A tyrosine sits on a short helix, with a glycine and two alanines just before it and arginines close by. It marks the site considered here on an AcrR family DNA-binding transcriptional regulator from Actinomycetes.

The target sequence is: MPRVTESHRAERRAEILAAAARLFADNGFHATSMAGIIAESGLSAGAVYRYFRSKEELIGAVAEFVMSTADQVFEQLLAEEATPSPGDVTSAMVEGVAGRLIHDPVIGADMTRLAVQIWSEALRNPDVLARVSHVVVRLRGHCAEVARRWQDAGNLPADVAPDQVGAAMLSLVQGYILQRLLLPETDASYYVAGVRALLSGKT

The starting design, a 76-residue minibinder, is: GLSDEEIAARRKELIEKIYEKVKKQAGGNLDDEDLEFILFLAELTLSDPSSEFLEFEAAFLPWVNSDDLSDDYYPN

Predicted complex (target, then binder):
Amino acid sequence: MPRVTESHRAERRAEILAAAARLFADNGFHATSMAGIIAESGLSAGAVYRYFRSKEELIGAVAEFVMSTADQVFEQLLAEEATPSPGDVTSAMVEGVAGRLIHDPVIGADMTRLAVQIWSEALRNPDVLARVSHVVVRLRGHCAEVARRWQDAGNLPADVAPDQVGAAMLSLVQGYILQRLLLPETDASYYVAGVRALLSGKT
Amino acid sequence: GLSDEEIAARRKELIEKIYEKVKKQAGGNLDDEDLEFILFLAELTLSDPSSEFLEFEAAFLPWVNSDDLSDDYYPN
Repeated sequence: MPRVTESHRAERRAEILAAAARLFADNGFHATSMAGIIAESGLSAGAVYRYFRSKEELIGAVAEFVMSTADQVFEQLLAEEATPSPGDVTSAMVEGVAGRLIHDPVIGADMTRLAVQIWSEALRNPDVLARVSHVVVRLRGHCAEVARRWQDAGNLPADVAPDQVGAAMLSLVQGYILQRLLLPETDASYYVAGVRALLSGKT
Repeated sequence: GLSDEEIAARRKELIEKIYEKVKKQAGGNLDDEDLEFILFLAELTLSDPSSEFLEFEAAFLPWVNSDDLSDDYYPN
């Protein structure tokens, strides 16, 4: 017999998550307090603690949201091409970061800043590492499948392992994320031109 | 800093205030989410005192000291 409907519960949870994500993106996980998140959310302490019992629980929820959103964006991009080259896919993933993940309108935070915070947290938190690794394996698998199909079409040498190509493809996307955050003027189209040059080699 | 005994005493007092406010906001009709929150508070009173208590206290003091029974628990 809840006083709050399922729809209102989801909305409240999303508001708290977005508030936490904004502060985590700006200040990192360790510099952000539950009191700060409560203030940023505009909700009461009683309301927030009903949905999240600790900062650690919020960190986990934000990490899940960021990784799930990235996974969805990349799955959509991969589904839009019938027989894309590794260069096409890697370029689309970089453009997806630039167009869909830097300014997420739902959360109101830069998802790429959160991704770096989550990668850092994974270095000291085995539960976060397990979550991150699961998504990385999935994304590498998608990239590897692109490479395998490209190879089957005669466009990569038979002695190249598609899994190795997939790992490199994902690394180039992660490299864009890091480079843009360290050099904020980095243009996605400038970076993509380099990606295409590297991955356009003749078979 | 505060000793473990001082933290435990302040925590118990704070949690009792939180519980009383939850009861007032519910009008005596506690739902499943209220009961889950009350169980969390009960578990907290049985745990070892921690340095994180001051952050918990800072988050809750404005709320427990307010007479406002705002709508953020009761959407209509």

All structures and binding outcomes described here come from computation, and none has been measured. Each candidate is made from, and compared with, the best design so far, called the working design.

What does V22K do, at a position in the binder's first helix that only grazes target R50? The candidate ranks far lower, with no reliable binding pose. A lysine may be unwelcome near an arginine, or may disturb the binder's own packing.

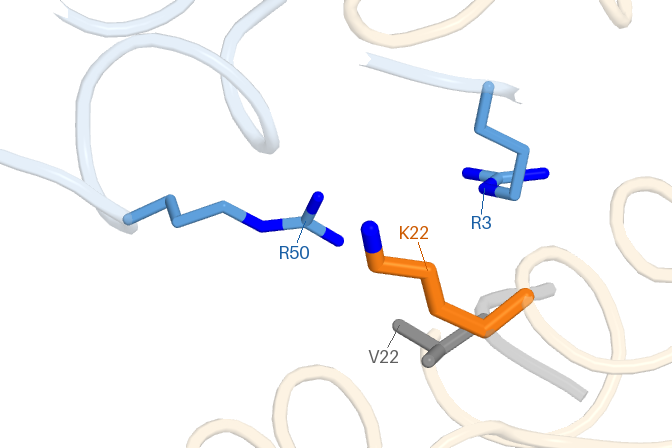
V22K is shown near target R3 and R50, with the old side chain gray, the new one orange and target residues blue. Throughout, dashed lines are the polar contacts of just the one model drawn; the text follows the consensus of the predictions, so the two can differ.

How do N29D, E55Y and D72N fare together? Binder N29 brushes target R3, E55 brushes target S33, and loop residue D72 hydrogen-bonds to target S44. Predicted affinity falls sharply, and the binder cannot be placed with confidence. Any of the three could be responsible.

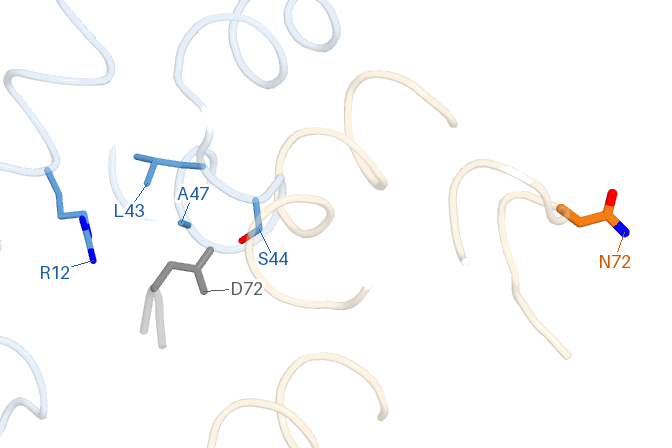
D72N is overlaid on the earlier pose, beside target R12, L43, S44 and A47.

What about F37L, F40P and P75F? In the binder's second helix, F37 lies against target Y49 and R50, and F40 against target R53; loop residue P75 meets target H8. The set is predicted to be severely damaging, and no dependable pose emerges. Removing two helical rings while inserting a helix-breaking proline is a plausible cause.

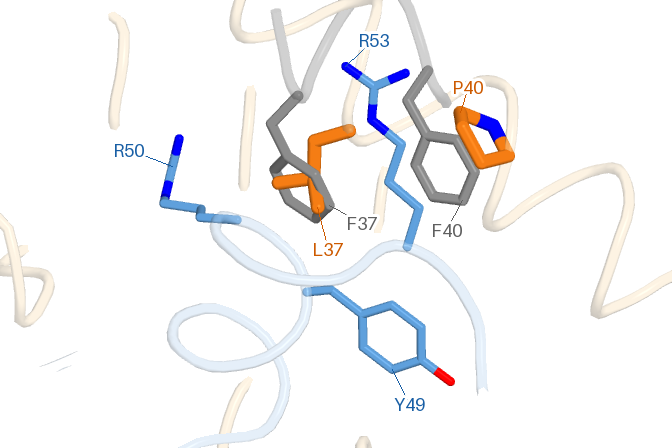
F37L and F40P appear with target Y49, R50 and R53.

What follows from D31V, W63L and Y73N? Binder loop residue D31 touches target P2 and hydrogen-bonds to the R3 backbone. W63, in the third helix, covers target S44, A45 and G46, and loop residue Y73 hydrogen-bonds to target R50. This candidate ranks far worse, its placement uncertain. Leucine may cover those small residues poorly, though the other mutations could matter as much.

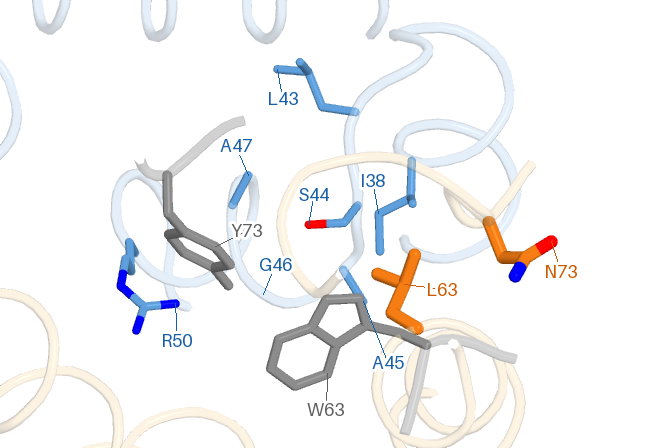
Y73N and W63L are overlaid on the earlier pose, near target S44, A45, G46 and R50.

Where do E33K and F60N lead, when binder E33 forms a salt bridge with target R9, and F60 rests on target A45 and Y49? Predicted affinity falls steeply, leaving no trustworthy pose. Charge reversal near an arginine and loss of a hydrophobic ring are both reasonable suspects.

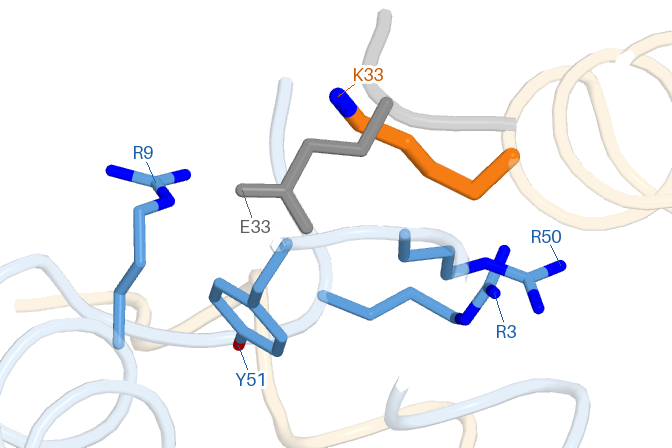
E33K is overlaid on the earlier pose, with target R3, R9, R50 and Y51.

What if the second helix takes E33D and I38V? Binder E33 pairs with target R9, while I38 has no steady target contact. The candidate ranks higher and becomes the working design. Neither new residue holds a target contact, but binder F40, L41 and L44 now pack against target Y49. Binder D31 loses its contacts, and E52 no longer lies near the like-charged target E56. The helix may be settling more snugly, through either mutation or both.

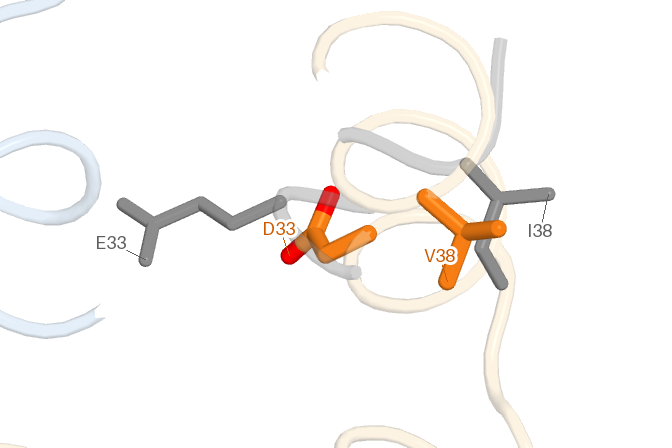
E33D and I38V are shown with the old binder overlaid on the new pose.

How does this design respond to F40V, F60N and D72N? Binder F40 contacts target Y49 and R53, and F60 contacts target A45 and Y49. D72 now hydrogen-bonds to target H8 and forms a salt bridge with R12. It ranks far lower, without a convincing pose. Stripping two rings from around Y49 probably hurts, but their effect cannot be separated from that of D72N.

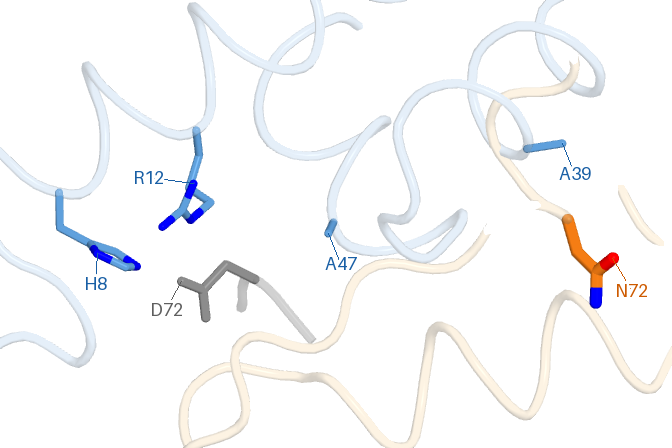
D72N is overlaid on the earlier pose, near target H8, R12, A39 and A47.

And D33E, E36D and Y73H? Binder D33 and E36, in the second helix, have no lasting target contacts, and Y73 only skims target L43 and S44. The combination is predicted to be advantageous, and all three are carried forward. H73 lies against target R50 and makes a backbone hydrogen bond to target H8, while both acids remain unengaged. That suggests the histidine helps, although no candidate isolates it.

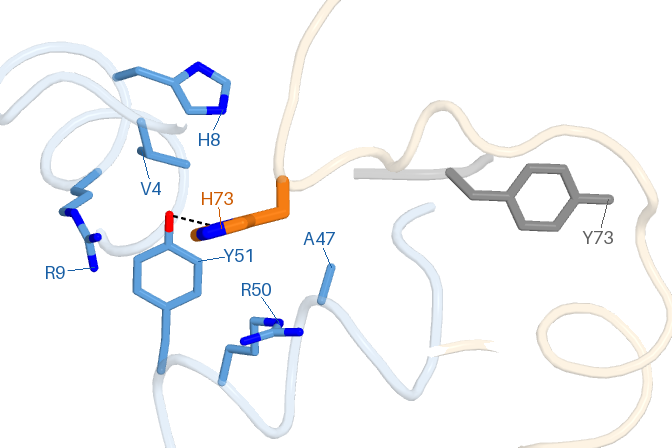
Y73H is shown near target H8, R9, R50 and Y51, with the old binder overlaid on the new pose.

What does D71N do alone, at a binder loop position that lightly touches target S44 and A47? Predicted affinity falls a long way. N71 grazes target R50, and binder E33 and D72 gain polar contacts with target R9 and S44, respectively. However, binder L41 and L44 leave target Y49, and E55 loses a hydrogen bond to target S33. The gains apparently cannot repay those losses.

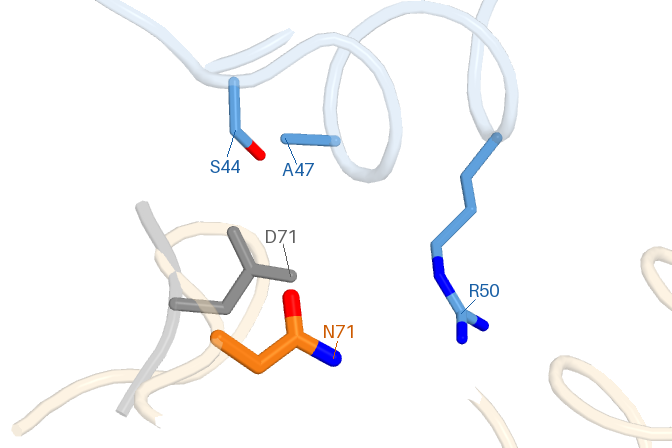
D71N appears with target S44, A47 and R50.

What happens with F37G and D72N? Binder F37 spans target G46, Y49 and R50, and D72 hydrogen-bonds to the backbone of target S44. The pair ranks far worse and yields no reliable pose. Glycine removes the ring and tends to loosen helices, though D72N may contribute too.

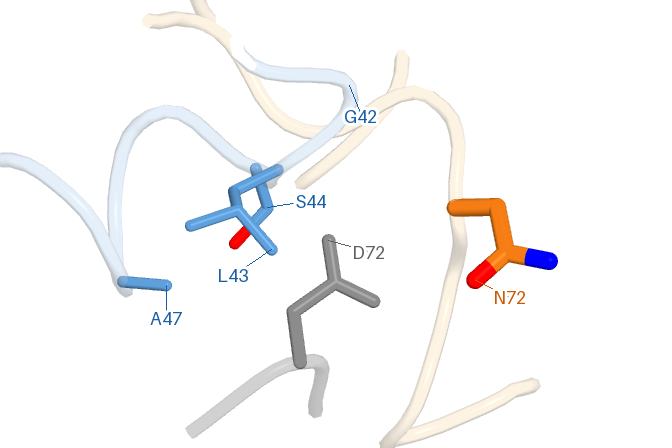
D72N is overlaid on the earlier pose, beside target G42, L43, S44 and A47.

Does D36E matter, given that binder D36 holds no steady contact with the target? Predicted affinity rises, and the mutation joins the working design. The restored E36 forms a salt bridge with target R53, although binder D34 loses its bridges to target R3 and R50. Glutamate's extra methylene likely supplies the reach.

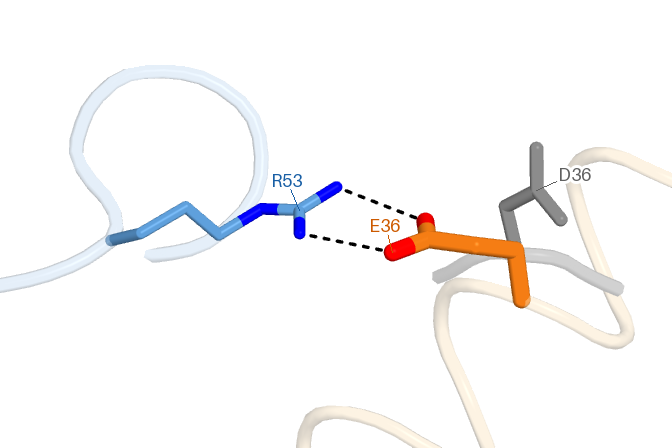
D36E appears with target R53.

What of D71Q and H73Q? In the binder's loop, D71 now skims target S44, G46 and A47, and H73 just reaches target V4. The pair is predicted to be tolerated, ranking about the same, so the working design stays. Q71 brushes target R3 and S44, Q73 has no steady partner, and binder D34 regains its bridge to target R50. Lost charge alone therefore seems a poor explanation for the D71N result.

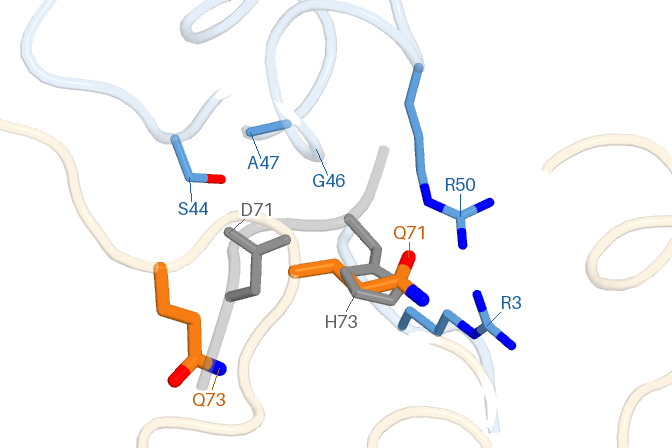
D71Q and H73Q appear with target R3, S44, G46, A47 and R50.

How do D71E and Y74W compare? Binder D71 has those same light contacts, while loop residue Y74 nestles against target R9, R50 and Y51. The ranking is essentially unchanged, and neither mutation is kept. E71 hydrogen-bonds to target S44, and W74 packs only against target R50, so a gain may offset a loss.

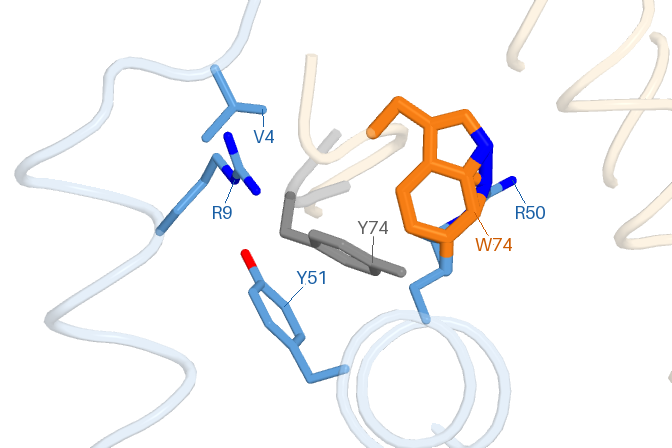
Y74W appears with target V4, R9, R50 and Y51.

What comes of F37M, F40Y and L69Q? Binder F37 covers target G46, Y49 and R50, F40 meets target Y49 and R53, and loop residue L69 grazes target M1. Together they are predicted to be highly damaging, with no well-defined pose. The patch around Y49 may be sensitive to shape and polarity, though L69Q cannot be excluded.

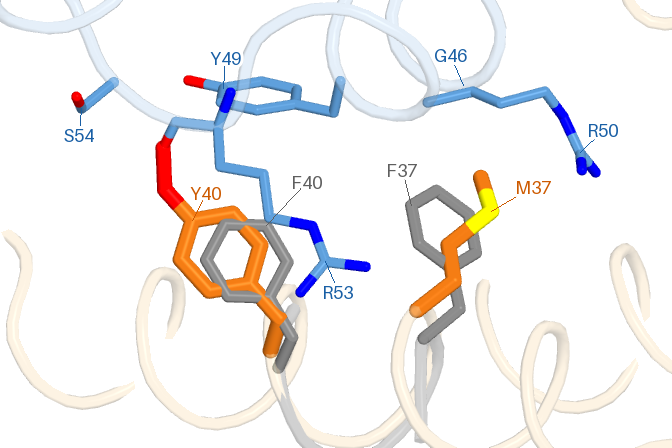
F37M and F40Y appear with target G46, Y49, R50, R53 and S54.

What does D72S do, when binder D72 now only brushes target H8, R12, L43 and A47? The candidate ranks far lower. The pose shifts, S72 skims target S44 and A47, and binder D34 pairs with target R50. These contacts explain little; aspartate may help position the loop beside a positively charged surface.

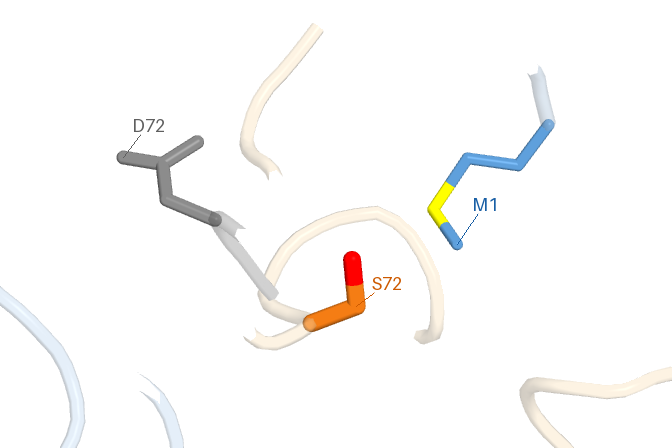
D72S is shown with target M1, the old binder overlaid on the new pose.

The best design overall is the working design reached with D36E: GLSDEEIAARRKELIEKIYEKVKKQAGGNLDDEDLEFVLFLAELTLSDPSSEFLEFEAAFLPWVNSDDLSDDHYPN

It ranks far better than the start, and its predicted interface is confident. Because binder positions 33 and 36 return to glutamate, only I38V and Y73H remain as differences. Neither is a main contact in the final model, so their benefit may be indirect.

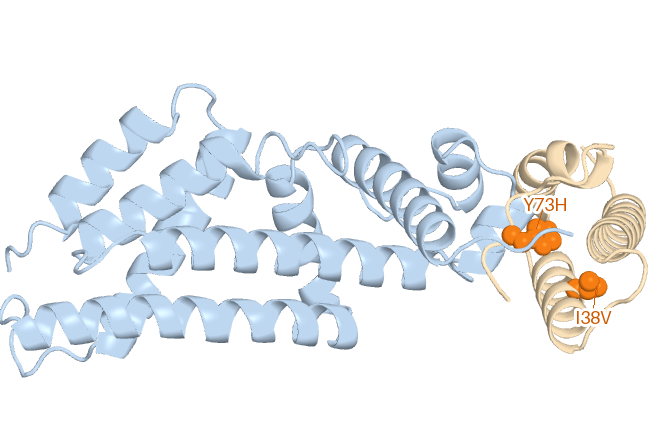
The final complex shows the target in pale blue and the binder in pale orange, with side chains that differ from the start as orange spheres.

What, then, does this target want? The predictions favor a hydrophobic cradle for target Y49, built from binder F37, F40, L41, L44 and F60. Around it, binder W63 covers target S44 and G46, Y74 lies against target R9, R50 and Y51, and E55 and A59 meet target A35, with E55 also hydrogen-bonding to S33. They favor glutamate over aspartate at binder position 36, reaching target R53, and aspartate at 72, with V38 and H73 retained. Glutamine or glutamate at binder position 71 and tryptophan at 74 are tolerated in the pairs tried. The predictions disfavor V22K, D71N and D72S individually, and every tested combination that replaces binder F37, F40, F60 or W63.